Q: How does an antibody hold a site where acidic side chains, which are costly to remove from water, lie among hydrophobic ones? That is the problem posed by this DUF3126 family protein from Alphaproteobacteria.

The target sequence is: MLHHLCRRTTKRDEQVKPEEIKKLDAYLKRTFSSTDLSVRALPKQGDTAEVYKGDEFIGTLSKDTEEGELSYHLTVTILDIDLE

The starting antibody Fv is: VH: QVQLVESGGGVVRPGRSLRLSCAASGFTLGDYIMNWVRQAPGKGLEWVAYIGKYGYSKYYRDSVKGRFTISRDDSKNTLYLQMNSLRTEDTAVYYCARIYYRKKSPDEMLFGLDVWGLGTTVTVSS VL: DIVMTQSPLSLSVTPGEPASISCRSSQSLLSSQGHTFLDWYLQKPGHSPQLLIYLASNRFSGVPDRFSGSGSGTEYTLKISRVEAEDVGVYYCMQSFQKPYTFGQGTKLEIK

Backbone model:
């Protein structure tokens, strides 16, 4: 049983680096044909970035380095009110 | 200036009909979910009806289902409430109100009846 | 339907003193996404209602910081740290977790 208060530290290879942010931003803008999509870094949670359309929050990008292959997961939660 | 102004209230006998209008100014009605809320004299607030941004979703309180119809005409920037088969218990001031809904971050959302109209009075009496 | 119960129904406060209004819901207002769909409204005498607090604890734009909302589960509180004359009116909690949306009975706040 762990008695210490331990803050999870993101390893260096797990962090979404500034150059990755730029590449992800460019990729999403191209792929969705949308210049107002943007990717924003989260300094305190380094393995995750946020995606916005203008000022509206769209979803999260999570960097996945498990099993030795690099990938990113875009998660968009769609609420019933969003569908109408 | 953002504003909602209701009209169409009046004094009618039971069984009659009224059509309320809610004119929006200073913003585009089509961007918002709209509601009707009423308040009987000396009483509290009572939600009546809801209409989605595109008009596909409509919800009513049970006591008005089948008698009231909410609708919107976004080309006129106007919300409506058609009230048929009026009863004395429908006597109230009727407000229209908009829902401001926006996701700001994973954990932060805006959701509330942020703009209310001035109200229009409906009196149903024998 | 979700029943919203406010207490007290009437409150008389000396200017500058705090006030606290409670609201209880007949079921949880917490969504699967972690938002609590509880709002607070003020209706000043002769006026339409106005939004004060949304999603339990968020102050609406332009609302003075002496107003705060808190609570979770089925119990919610609106606090006014120092009551001013302009705070007179009827306070309503409302749930927007599910239709039909429902209000509490209202709490009339008066100045002593």

A: In general, it has to cover the hydrophobic groups while leaving the charges solvated or paired. The structures and binding effects here are model predictions, so experiments might show something different. Antibody residues carry VH or VL, unprefixed residues are the target's, and numbering is sequential along each chain.

Q: Call the best design so far the incumbent. Does VH Y54R give better affinity than the starting incumbent has?

A: No, predicted affinity is about equal. The tyrosine, in CDR-H2, lies against E84 and shares a backbone hydrogen bond with it, while arginine finds no lasting contact. VH I33, VH K53 and VH S57 gain contacts with E84, which may offset the loss. The starting design stays.

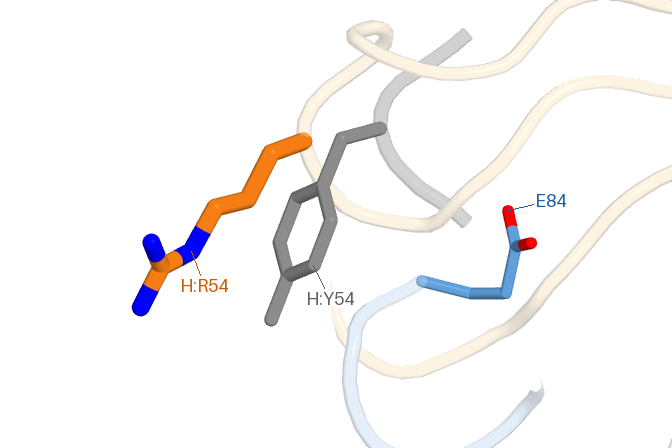
VH Y54R beside E84, with the old side chain gray, the new one orange and target residues blue. Throughout, dashed lines are the polar contacts of just the one model drawn; the text goes by what most predictions agree on, which may be fewer bonds.

Q: Is binding impaired by VH S105R?

A: Yes, it is predicted to be impaired. This CDR-H3 serine only grazes Y52 and F57. With arginine there is no reliable bound structure, so contacts cannot explain the decline. Serine stays.

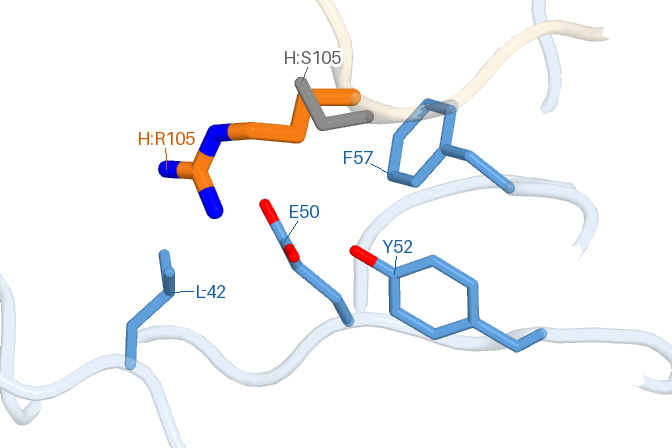
VH S105R with target residues L42, E50, Y52 and F57.

Q: Consider VH S105T. Does it raise, lower or preserve binding?

A: It lowers predicted binding. Threonine keeps the hydroxyl and adds just a methyl group, yet the antibody again cannot be placed with confidence. Perhaps the loop beside Y52 and F57 tolerates little extra bulk.

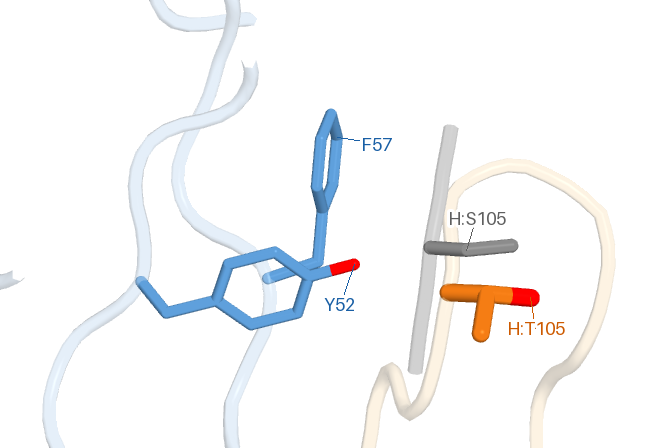
VH S105T with target residues Y52 and F57.

Q: Would VL Q33L make the binder better?

A: Probably not; it looks unchanged in the predictions. The CDR-L1 glutamine rests on L79, and leucine reaches both L79 and T77. A nonpolar side chain seems acceptable here, but the extra contact brings no clear benefit, so glutamine stays.

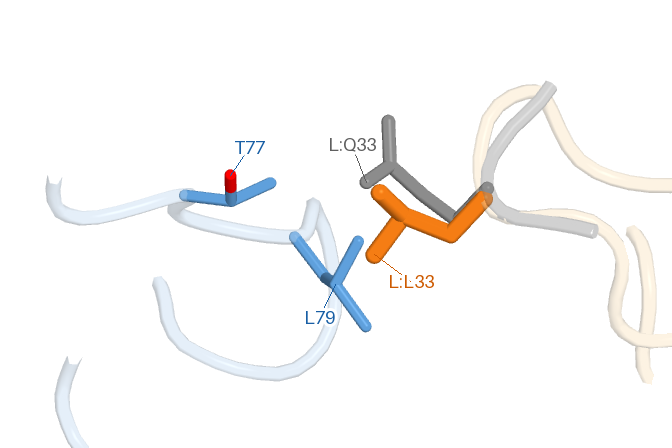
VL Q33L with target residues T77 and L79.

Q: Does VH Y56D make this a better binder?

A: No, computed binding is no different. The CDR-H2 tyrosine touches E84 and makes a backbone hydrogen bond to it. Aspartate, which shares the charge of E84, holds no stable contact. New packing of VH Y59 on E84 and VH K103 on L79 may compensate, and the incumbent stands.

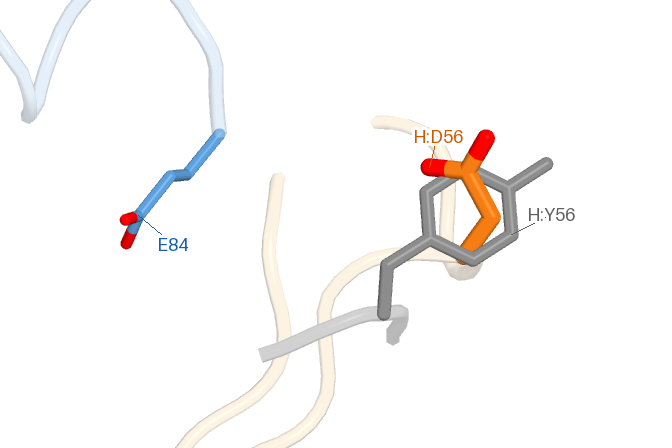
VH Y56D with target residue E84.

Q: Does VH P106Y give better affinity than the incumbent has?

A: Yes, far better predicted affinity. The CDR-H3 proline sits against E50 and F57. Tyrosine keeps the F57 contact, reaches L42 and forms a backbone hydrogen bond with E50, while VH K103 also settles against F57. The ring plausibly covers more hydrophobic surface, and replacing proline frees a backbone NH, though the two effects cannot be separated. This design becomes the incumbent.

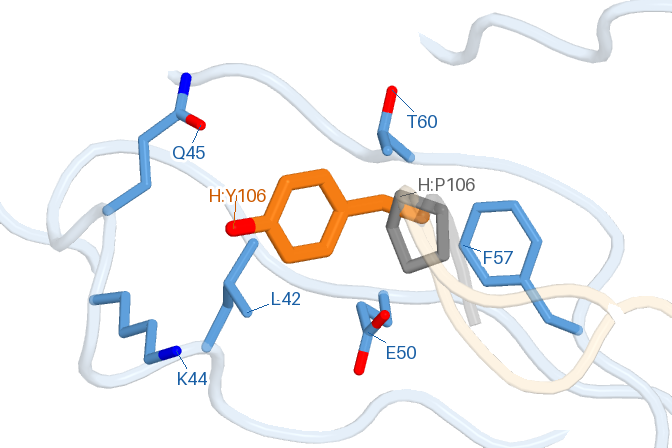
VH P106Y with target residues L42, K44, Q45, E50, F57 and T60.

Q: Is binding impaired by VH I33M?

A: No, modelled binding is preserved. Isoleucine and methionine both lean on I81 from CDR-H1, so either hydrophobic side chain appears to serve. Isoleucine is retained.

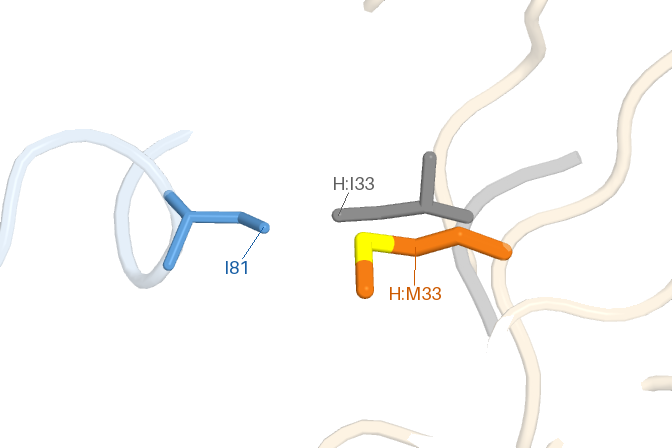
VH I33M with target residue I81.

Q: Consider VH Y50R + VH S105F. Does the pair raise, lower or preserve binding?

A: It lowers predicted binding sharply. Beforehand, VH Y50 in CDR-H2 just brushes I81, and VH S105 brushes E50, Y52 and F57. The new design has no trustworthy pose, and this comparison alone cannot assign blame to either substitution. Neither is kept.

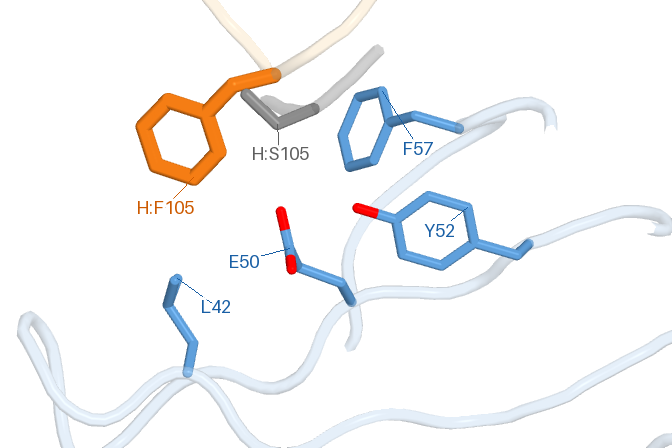
VH S105F, one of the pair, with target residues L42, E50, Y52 and F57.

Q: Would VH R102M make the binder better?

A: Probably, yes; predicted binding improves. In the incumbent, this CDR-H3 arginine makes only glancing contact with E56, whereas methionine lies against both D55 and E56. Arginine might seem the natural partner for two acids, but it forms no salt bridge with them. Methionine may fit their nonpolar carbons better, with no charge of its own to desolvate. It is carried forward with VH P106Y.

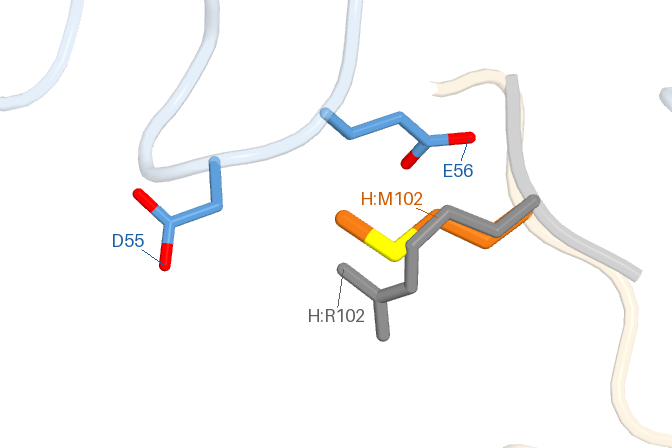
VH R102M with target residues D55 and E56.

Q: Does VH Y50K make this a better binder?

A: No, it is predicted to be no different. In the current incumbent, the tyrosine touches E84 and hydrogen-bonds to it. Lysine replaces that with a salt bridge, apparently an even trade, so tyrosine stays.

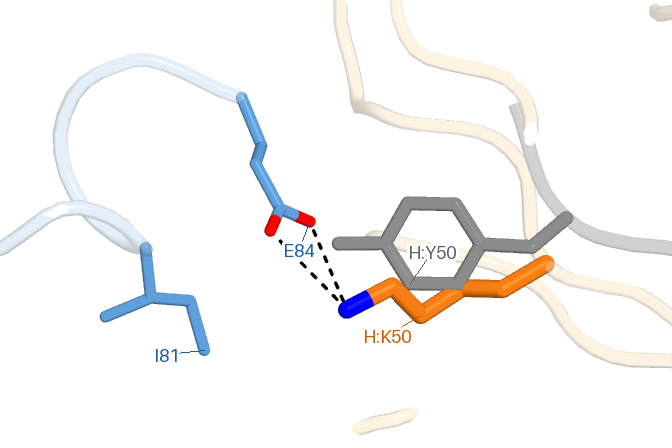
VH Y50K with target residues I81 and E84.

Q: Does VH S105M give better affinity than the incumbent has?

A: No, far poorer predicted affinity. Where serine skims E50, Y52 and F57, methionine presses on F57 and T60 and makes a backbone hydrogen bond to T77. But the antibody shifts. VH Y54 and VH K103 gain packing on D82, and VH Y56 a backbone bond with E84, while VH M102 leaves D55 and E56 and VH K103 loses its backbone pairing with F57. Those losses seem to outweigh the gains, and the substitution is dropped.

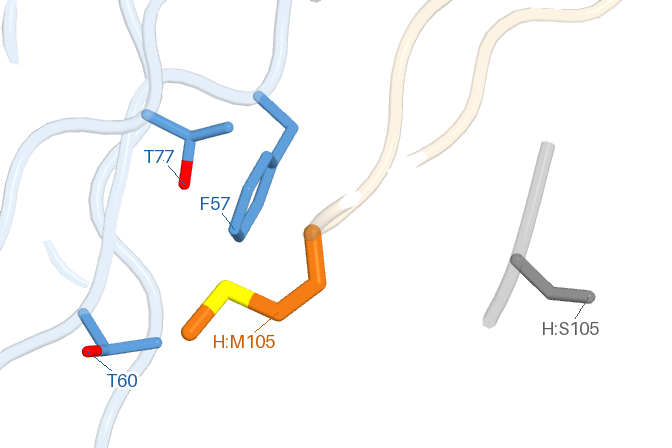
VH S105M with target residues F57, T60 and T77, the old binder laid onto the new pose.

Q: Is binding impaired by VH Y54W?

A: No, it is expected to be preserved. The tyrosine now lies against L83 and E84 and pairs backbone to backbone with E84. Tryptophan keeps the packing without that hydrogen bond. The larger ring offers no evident advantage and is not adopted.

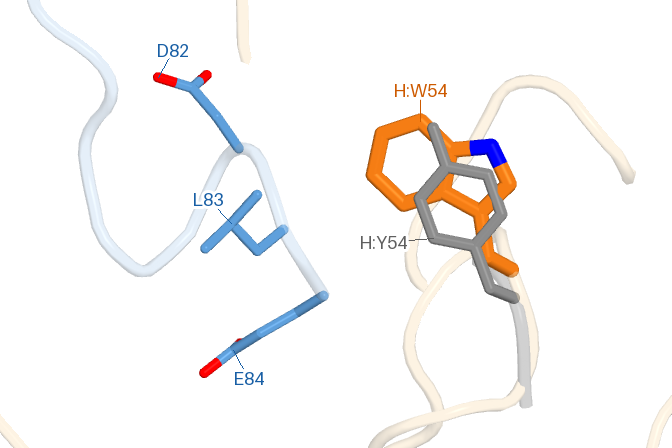
VH Y54W with target residues D82, L83 and E84.

Q: Consider VH S105F alone. Does it raise, lower or preserve binding?

A: It greatly lowers computed binding. Phenylalanine touches E50, Y52 and F57 as faintly as serine does, but its neighbours suffer: VH K104 loses its backbone hydrogen bond to Y52, and VH Y106 comes off L42. Bulk here probably disturbs the loop, which would also fit the arginine, threonine and methionine results. Serine remains.

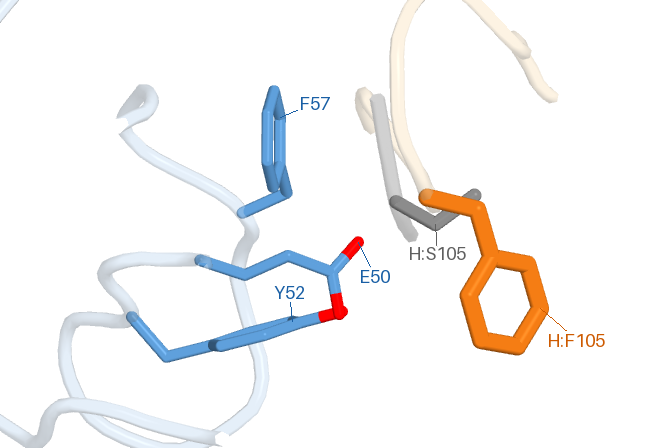
VH S105F with target residues E50, Y52 and F57.

Q: Would VH Y54N + VH I99L make the binder better?

A: Probably, yes; the pair improves modelled binding. Asparagine gives up the tyrosine's packing on L83, keeps the packing and backbone pairing with E84, and adds hydrogen bonds to the backbones of both. In CDR-H3, leucine lightly touches I81, where isoleucine has no persistent contact. VH Y59 also gains a hydrogen bond to E84. The richer polar network may help, but neither substitution appears alone, so the credit stays with the pair. Both are kept.

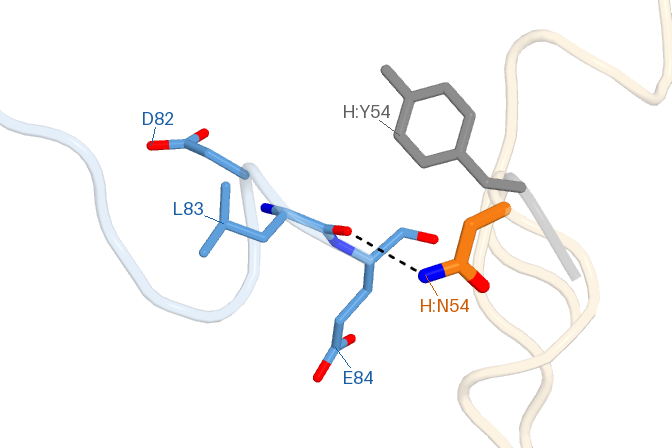
VH Y54N, one of the pair, with target residues D82, L83 and E84.

Q: Does VH Y50N make this a better binder?

A: No, predicted binding is about the same. Asparagine loses the tyrosine's packing and hydrogen bond with E84, and the bond from VH Y59 to E84 goes too. The contacts do not explain why this costs so little. The incumbent stands.

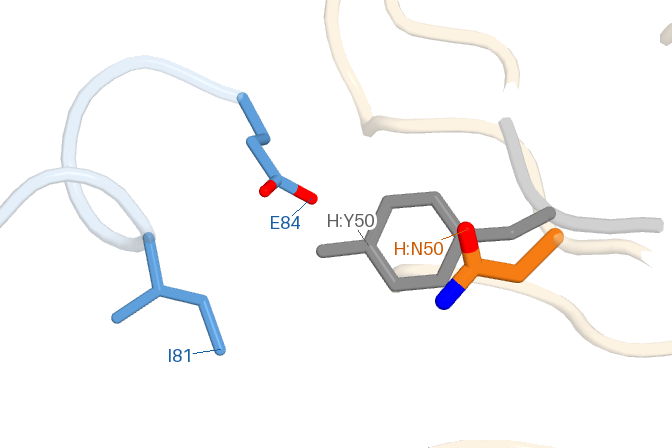
VH Y50N with target residues I81 and E84.

Q: Which design is best overall?

A: The one carrying VH Y54N + VH I99L + VH R102M + VH P106Y. It is predicted to bind far better than the start, with a confidently modelled interface.

Its sequence is: VH: QVQLVESGGGVVRPGRSLRLSCAASGFTLGDYIMNWVRQAPGKGLEWVAYIGKNGYSKYYRDSVKGRFTISRDDSKNTLYLQMNSLRTEDTAVYYCARLYYMKKSYDEMLFGLDVWGLGTTVTVSS VL: DIVMTQSPLSLSVTPGEPASISCRSSQSLLSSQGHTFLDWYLQKPGHSPQLLIYLASNRFSGVPDRFSGSGSGTEYTLKISRVEAEDVGVYYCMQSFQKPYTFGQGTKLEIK

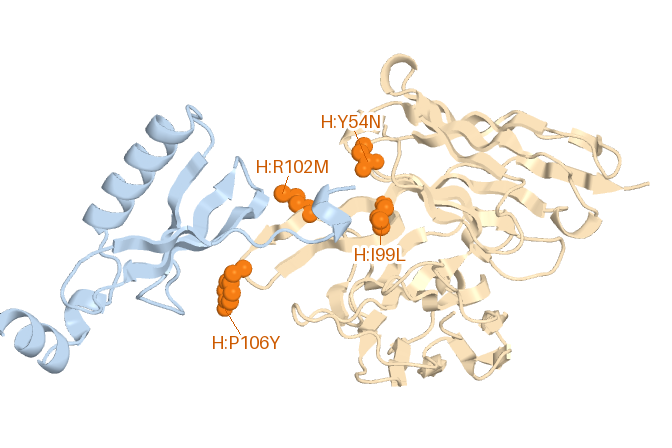
The whole final complex, with the target pale blue, the binder pale orange and side chains that differ from the start as orange spheres.

Q: What does this target want from a binder?

A: The predictions favor a CDR-H3 fitted closely to the target's strands, with tyrosine at VH 106 covering L42 and F57, and methionine rather than arginine at VH 102 beside D55 and E56. Between them, VH K103 bonds to the backbones of F57 and T77 and forms a salt bridge with D82, while VH K104 makes a backbone bond to Y52. Hydrophobic and aromatic side chains at VH I33, VH Y101 and VH F111 surround I81, although only the first is varied here.

Around E84, the favored design offers polar partners, including VH Y50, VH Y59, VL K99 and VH N54, which is favored in combination with VH L99. This region appears forgiving, since single substitutions at VH 50, VH 54 and VH 56 change predicted binding little, even when they add positive charge.

Above all, the predictions favor keeping serine at VH 105. It hardly touches the target, yet every larger replacement examined there weakens predicted binding.